Substitutions in an antibody Fv against an FMN-binding domain-containing protein

The starting design is an antibody Fv set against an FMN-binding domain-containing protein, of which the sequence here may be a single domain. All structures and outcomes are computed, and no effect on binding has been tested by experiment.

Target: MQVRVTLARGRLTAIAVLKGEHREGPSADALARLTKRALAAQNAKIDAVSGATYTSEGYRSSLQSALDRAGG

Starting design: VH: QVQLQQPGTELVNPGASLKMSCKTSGYTFTYSYMHWVKQTPGQGLEWIGAIYYRNGKTSYSQKFKGKATLTTDTSSSTAYMQLSSLTSEDSAVYYCARSKLRTLEYWGQGTSVTVSS VL: QIVLTQSPSSLAVSVGEKVTLSCKSSQSLFSEEFEINFLAWYQQKSGRSPKLLLHWASIRASGVPDRFTGSGSGTDFTLTISSVKAEDLAVYYCQQQHSRPYTFGGGTKLEIK

This is the structural model for those sequences.
Amino acid sequence: MQVRVTLARGRLTAIAVLKGEHREGPSADALARLTKRALAAQNAKIDAVSGATYTSEGYRSSLQSALDRAGG
Amino acid sequence: QVQLQQPGTELVNPGASLKMSCKTSGYTFTYSYMHWVKQTPGQGLEWIGAIYYRNGKTSYSQKFKGKATLTTDTSSSTAYMQLSSLTSEDSAVYYCARSKLRTLEYWGQGTSVTVSS
Amino acid sequence: QIVLTQSPSSLAVSVGEKVTLSCKSSQSLFSEEFEINFLAWYQQKSGRSPKLLLHWASIRASGVPDRFTGSGSGTDFTLTISSVKAEDLAVYYCQQQHSRPYTFGGGTKLEIK
């Protein structure tokens, strides 16, 4: 899984799963919930979505990698 | 409000090592870097290097490789810079600065280091 | 490493004047991944630590007055003070955060007549 972060106004403003990452049903819901949590927290230290452990871990790992690059 | 506390002055002998501290108080953001910056009197700012709190990884300007060593103690919210083999050229003000998304938003007041002969 | 060249090296102006400070980079500071220019401006008053004015070329830091504006992209950047006040006496530095080492410009000393 790859994510792209958008930075504006000195903060993280958007997180997109890159082209080729198509999820429907539970995975799509999990990605939306994880995105809401990450934007609120301004980091990747977010709770996993129950019933979507694989998706949650992939998202957190990919987001952490993008944030590491954004921080320096 | 985030604040960075540095010792004000250090007087040291040539050839010695000096380990200076930078303590963060207030809100702590673990996904940030601590940067260190040298300023000689009447001259500009030089970036020494940075350390990432999350994983302890360091990056140094080539000029300061072997001169400066950056460490952290996350339990005390303190970053350290050690300068080795001090000479008069190391006499300067040394700032710590904490970044969020690469920008040096919070600065310490600086440690004035004088290397006497 | 990326070299930042600031101009002028110093200038003196009267209160109320408009001031334009230049920072030119030896390489583009535009990040394709993040779609921003990694350039910051700092103000340093005598005897004090640097203070962040602007980051990402044009974003004012919290508490920075509207008279400070940043512009430019790629290799050419400008700090503008629309109406200088006596309290703006300082040295102004640019810094790039595009590629390590995160180098600074040589500074511009602003004096008030």

Numbering is sequential along each chain, and antibody residues are labeled heavy or light. The Fv covers the target's last helix, the glycines after it, and an early strand and loop. Heavy Tyr31 lies against target Asn43 and Gln64, while heavy Tyr52 and Arg54 meet target Asp68. Heavy Tyr33, Leu101 and Arg102, with light Arg100 and Tyr102, surround the end of the helix and the tail, target Arg69 to Gly72. Light Glu33 and Glu35 pair with target Arg69 and Arg4, and light Phe34 and Trp56 cover the strand around target Leu7. Each candidate is compared with the parent sequence, the best design so far.

Candidate 1. Changing heavy tyrosine 52 to phenylalanine and light glutamate 33 to serine is computed to be unfavorable. In the parent, the hydroxyl-bearing Tyr52 of CDR-H2 hydrogen-bonds to target Asp68, and Glu33 of CDR-L1 forms a salt bridge with target Arg69. The replacements lack the hydroxyl and the charge, and the complex cannot be modeled with confidence. Either loss could be responsible.

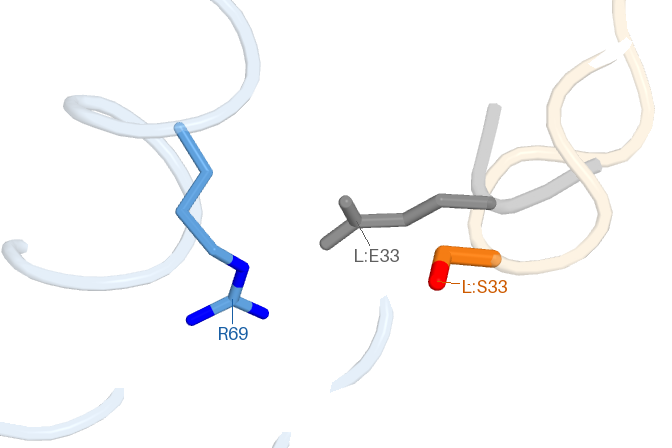
Light Glu33 to serine near target Arg69, with the old side chain gray, the new one orange and the target blue. Here and below, any dashes link polar atoms that lie close in one sampled model; some don't hold up in repeat predictions, and the text doesn't count them.

Candidate 2. With heavy tyrosine 33 changed to tryptophan and light phenylalanine 34 to leucine, the design underperforms in silico. Heavy Tyr33 rests on target Gly71 and Gly72, and light Phe34 spans target Val5, Leu7, Arg69 and Ala70. No reliable pose emerges. Tryptophan may crowd the tail, or leucine may cover too little of the patch between strand and helix.

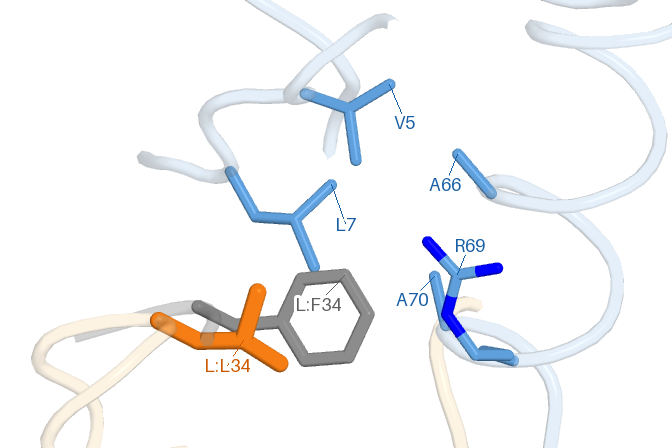
Light Phe34 to leucine, overlaid on the parent's pose, with target Val5, Leu7, Arg69 and Ala70.

Candidate 3. Heavy phenylalanine 29 to asparagine leaves the prediction essentially unchanged. This CDR-H1 residue only grazes target Gln42, and asparagine makes no lasting contact, so there is probably little to lose at the interface. The parent is kept.

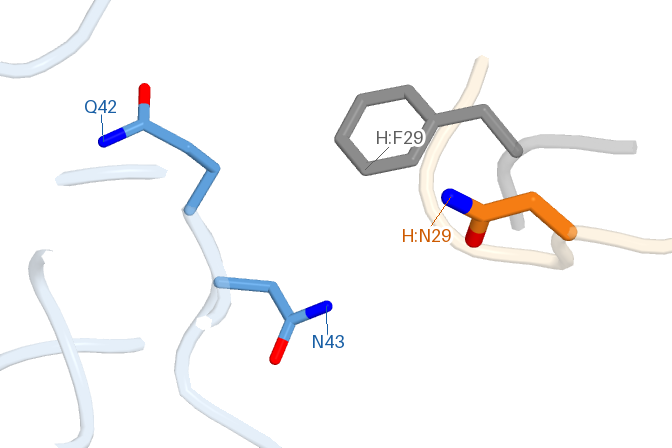
Heavy Phe29 to asparagine beside target Gln42 and Asn43.

Candidate 4. Heavy arginine 54 to glutamine, together with light tyrosine 102 to leucine, is computed to be neutral. Arg54 gives up its salt bridge with target Asp68 and its packing on Gln64, and light position 102 loses a hydrogen bond to the target Gly72 backbone. Heavy Tyr33 and Leu101 also shed packing, while light Ile36 gains contact with target Leu7. The salt bridge and hydrogen bond appear dispensable here, although the new contact may compensate. The parent stands.

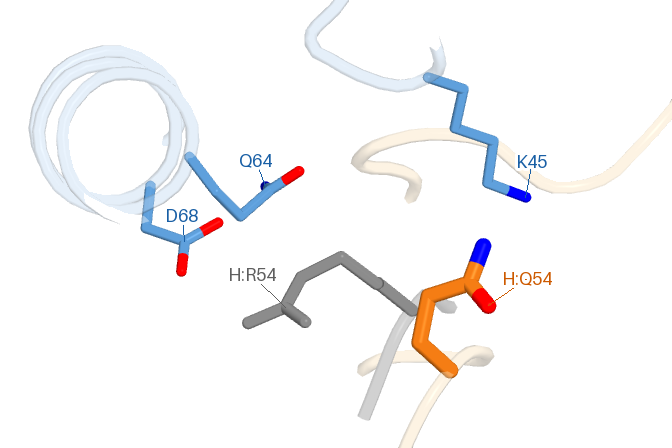
Heavy Arg54 to glutamine with target Lys45, Gln64 and Asp68.

Candidate 5. Light tyrosine 102 to phenylalanine, on its own, brings neither a predicted gain nor a loss. Without the hydroxyl, this CDR-L3 ring no longer hydrogen-bonds to the target Gly72 backbone and merely brushes it. That bond seems to contribute little, perhaps because a terminal glycine is mobile. Tyrosine stays.

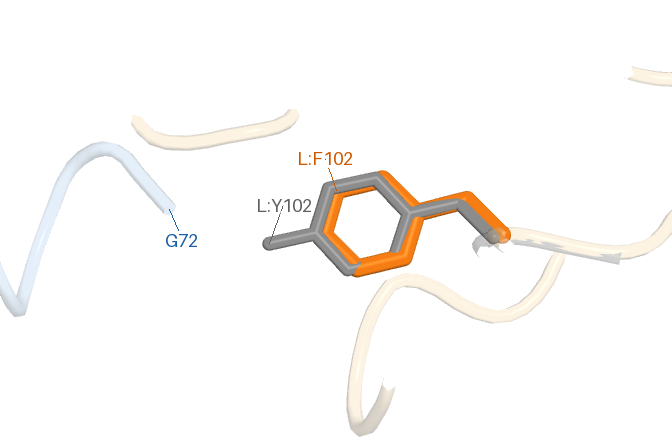
Light Tyr102 to phenylalanine next to target Gly72.

Candidate 6. Heavy tyrosine 33 to histidine and light histidine 55 to glutamine are together predicted to stabilize the complex. The smaller ring at heavy 33 only skims target Gly71 and Gly72, where tyrosine packed. Light 55, a framework position, grazes target Gly10 before and after, and light Tyr102 loses its bond to Gly72. These contacts do not explain the gain, and neither substitution can be credited alone. Both enter the parent sequence.

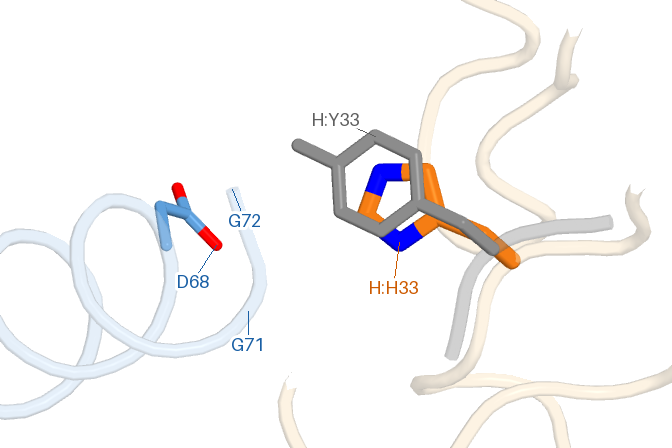
Heavy Tyr33 to histidine with target Asp68, Gly71 and Gly72.

Candidate 7. Light phenylalanine 34 to tyrosine plus light tyrosine 102 to tryptophan performs about as well as the parent in silico. Tyr34 keeps target Leu7 and Ala70 and adds a hydrogen bond to the Ala70 backbone, but leaves Val5 and Arg69. Trp102 hardly reaches the target's tail, and heavy Leu101 shifts from target Ala70 to Leu7. The new bond may simply offset the lost packing. Neither substitution is retained.

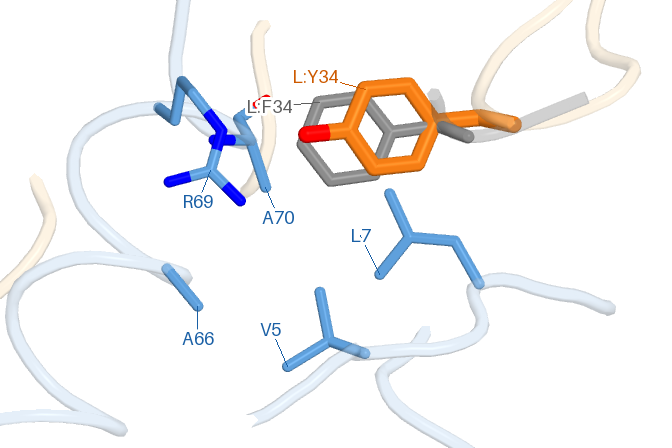
Light Phe34 to tyrosine among target Val5, Leu7, Arg69 and Ala70.

Candidate 8. Substituting heavy leucine 101 to tyrosine and heavy leucine 104 to methionine, both in CDR-H3, gives a predicted gain. Leu101 packs against target Arg11 and Ala70 in the parent. Tyrosine keeps these and extends to target Leu7 and Gly10, while light Phe34 gives up Leu7. A broad ring plausibly fills the space between strand and helix better. Position 104 has no persistent target contact with either residue, though an indirect effect on the loop cannot be excluded. Both are carried forward.

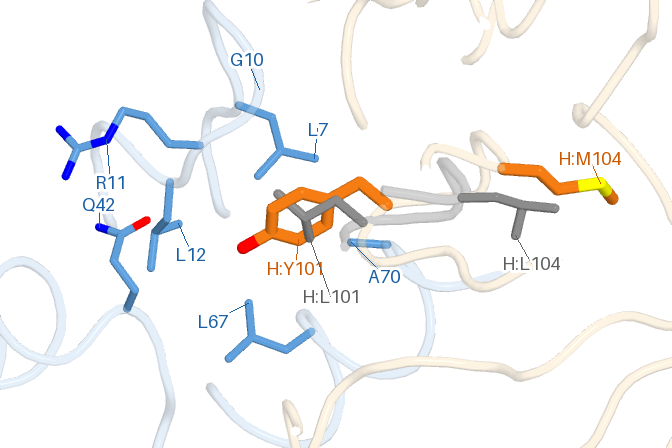
Heavy Leu101 to tyrosine and Leu104 to methionine, with target Leu7, Gly10, Arg11 and Ala70.

Candidate 9. Heavy tyrosine 31 to methionine is superior by the score. This CDR-H1 position keeps its packing on target Asn43 and exchanges the polar Gln64 for Leu67. A flexible, nonpolar side chain likely suits that leucine on the helix, and as the only substitution it accounts for the predicted gain. Met31 joins the parent sequence.

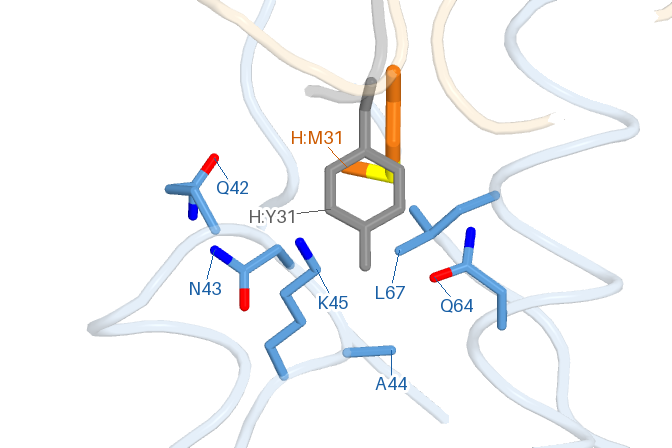
Heavy Tyr31 to methionine with target Asn43, Gln64 and Leu67.

Candidate 10. Heavy tyrosine 52 to serine with heavy arginine 54 to tyrosine is predicted to destabilize the complex. Serine loses the hydrogen bond and packing on target Asp68, and Tyr54 only brushes Gln64 and Asp68, with no salt bridge. Heavy His33, which in the current parent hydrogen-bonds to the target Gly71 backbone, loses that bond too. Since Arg54 was replaced without penalty in candidate 4, the likelier cause is losing Tyr52, or both partners of Asp68 at once.

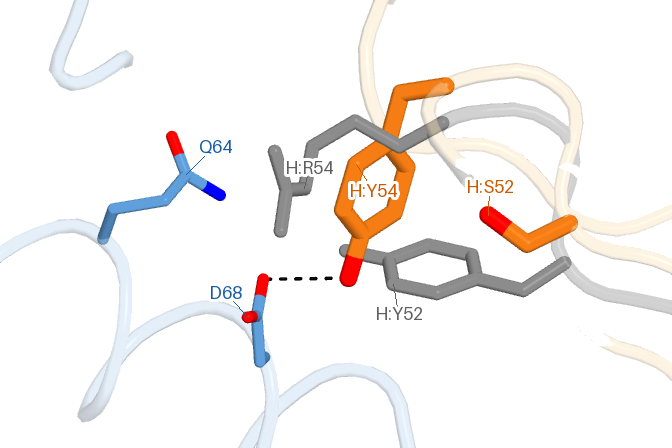
Heavy Tyr52 to serine and Arg54 to tyrosine, with target Gln64 and Asp68.

Candidate 11. Heavy tyrosine 52 to phenylalanine and light phenylalanine 34 to asparagine produce a large predicted loss. The first removes the hydroxyl that bonds to target Asp68. The second puts a small polar amide where a ring covered target Val5, Arg69 and Ala70. The model finds no dependable pose, possibly because both chains lose their hold on the helix together.

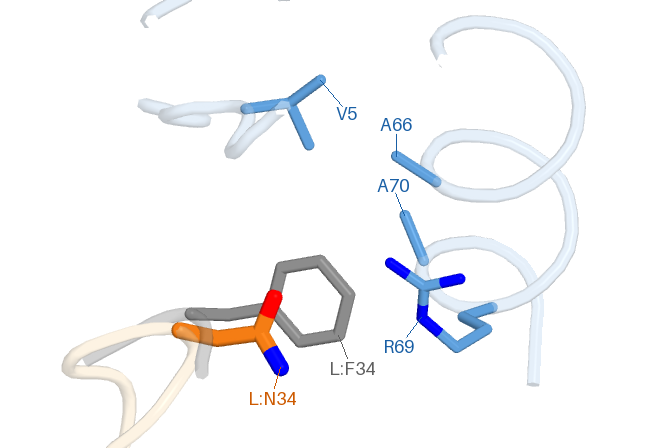
Light Phe34 to asparagine, overlaid on the parent's pose, with target Val5, Arg69 and Ala70.

Candidate 12. The pairing of heavy tyrosine 52 to asparagine and heavy arginine 54 to tyrosine is inferior by the score. Asparagine can donate a hydrogen bond but appears too short to reach target Asp68, and Tyr54 only grazes target Lys45. Heavy His33 also loses its bond and packing with target Gly71. As in candidate 10, polarity alone does not seem to replace the reach of Tyr52.

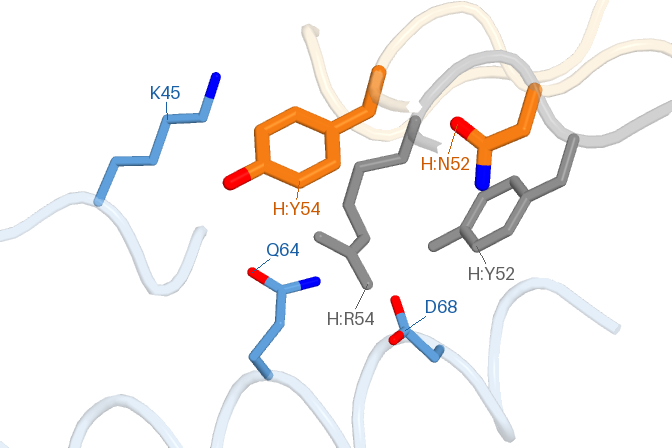
Heavy Tyr52 to asparagine and Arg54 to tyrosine, with target Lys45, Gln64 and Asp68.

Candidate 13. Heavy methionine 31 to aspartate and light isoleucine 59 to proline make no appreciable computed difference. Asp31 abandons target Leu67 and only skims Asn43 and Gln64, while light 59 remains marginal to target Arg9. New hydrogen bonds, from heavy Thr30 to target Lys45 and from heavy Lys100 to the target Gln42 backbone, may make up for the lost packing. The parent keeps Met31 and Ile59.

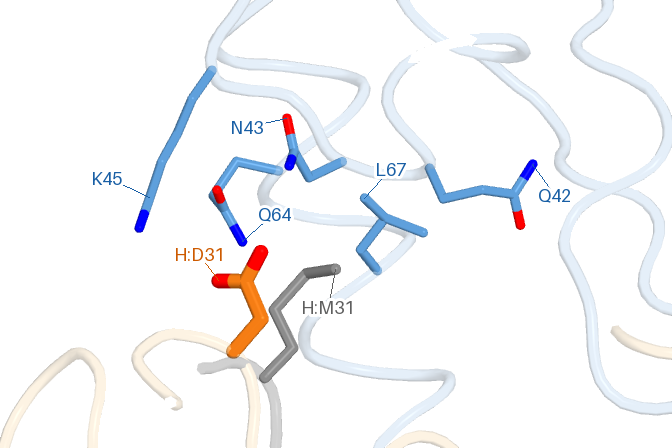
Heavy Met31 to aspartate with target Asn43, Lys45, Gln64 and Leu67.

Candidate 14. Light glutamate 33 to phenylalanine with light phenylalanine 34 to tryptophan is computed to be strongly unfavorable. In the parent, Glu33 forms the salt bridge with target Arg69 and a backbone hydrogen bond to target Arg4, beside the ring of Phe34. The candidate cannot be placed with confidence. Losing the charge and adding bulk between strand and helix are both plausible causes.

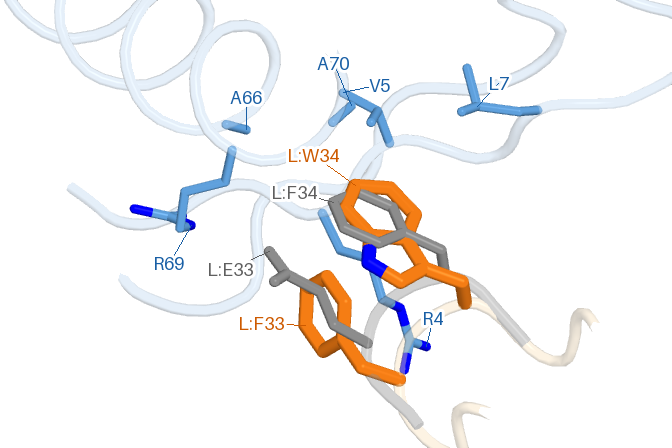
Light Glu33 to phenylalanine and Phe34 to tryptophan, with target Arg4, Val5, Arg69 and Ala70.

Candidate 15. Light phenylalanine 34 to tyrosine, now with light tyrosine 102 to histidine, underperforms in silico. Tyr34 again bonds to the target Ala70 backbone and packs on Leu7 and Ala70 in place of Val5 and Arg69, while His102 scarcely meets target Gly72. Elsewhere, heavy His33 loses its bond to target Gly71, heavy Tyr101 leaves target Gly10, and light Glu33 stops packing on target Arg69. Tyr34 was tolerated in candidate 7, so the difference may lie in His102 or in the changed parent, where heavy Tyr101 already occupies Leu7.

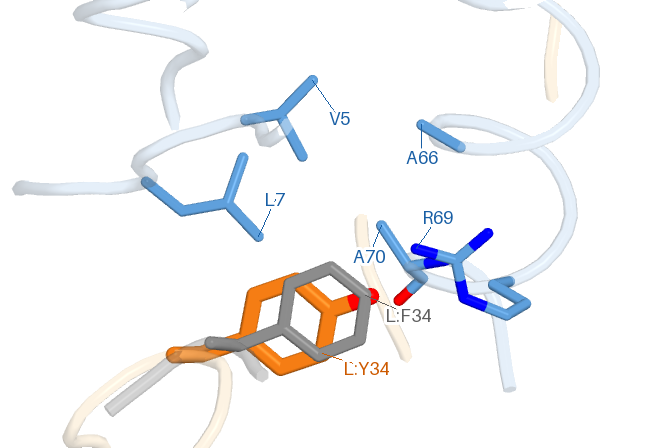
Light Phe34 to tyrosine with target Val5, Leu7, Arg69 and Ala70.

The best design is candidate 9, which carries heavy Met31, His33, Tyr101 and Met104 and light Gln55. It is predicted to be far superior to the start, with moderate confidence in the modeled interface.

Final design: VH: QVQLQQPGTELVNPGASLKMSCKTSGYTFTMSHMHWVKQTPGQGLEWIGAIYYRNGKTSYSQKFKGKATLTTDTSSSTAYMQLSSLTSEDSAVYYCARSKYRTMEYWGQGTSVTVSS VL: QIVLTQSPSSLAVSVGEKVTLSCKSSQSLFSEEFEINFLAWYQQKSGRSPKLLLQWASIRASGVPDRFTGSGSGTDFTLTISSVKAEDLAVYYCQQQHSRPYTFGGGTKLEIK

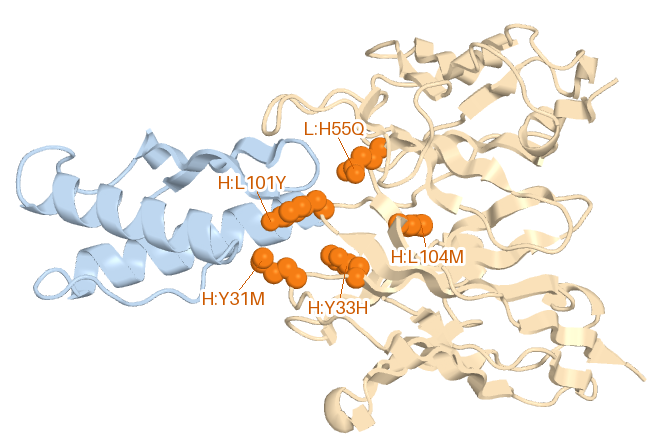
The whole final complex, with the target pale blue, the Fv pale orange and the side chains that differ from the start as orange spheres.

The predictions favor a binder that grips the target's last helix and covers the neighboring strand. They favor a long hydrogen-bond donor, heavy Tyr52, at target Asp68, an acidic light Glu33 at target Arg69, and light Phe34 over target Val5 and Ala70. These preferences rest on paired substitutions, so their individual weights are uncertain. A broad aromatic at heavy 101 suits target Leu7, Gly10 and Ala70. Methionine at heavy 31 suits target Leu67, although aspartate was tolerated alongside new polar contacts. The compact heavy His33 fits beside target Gly71. Heavy Arg102 and light Trp56 also line the final interface but were never varied.

Heavy 29, light 59 and light 102 appear more permissive, as does heavy 54 while Tyr52 remains. The predictions argue against leaving target Asp68 without a partner, removing the charge opposite target Arg69, or putting leucine, asparagine or tryptophan at light 34.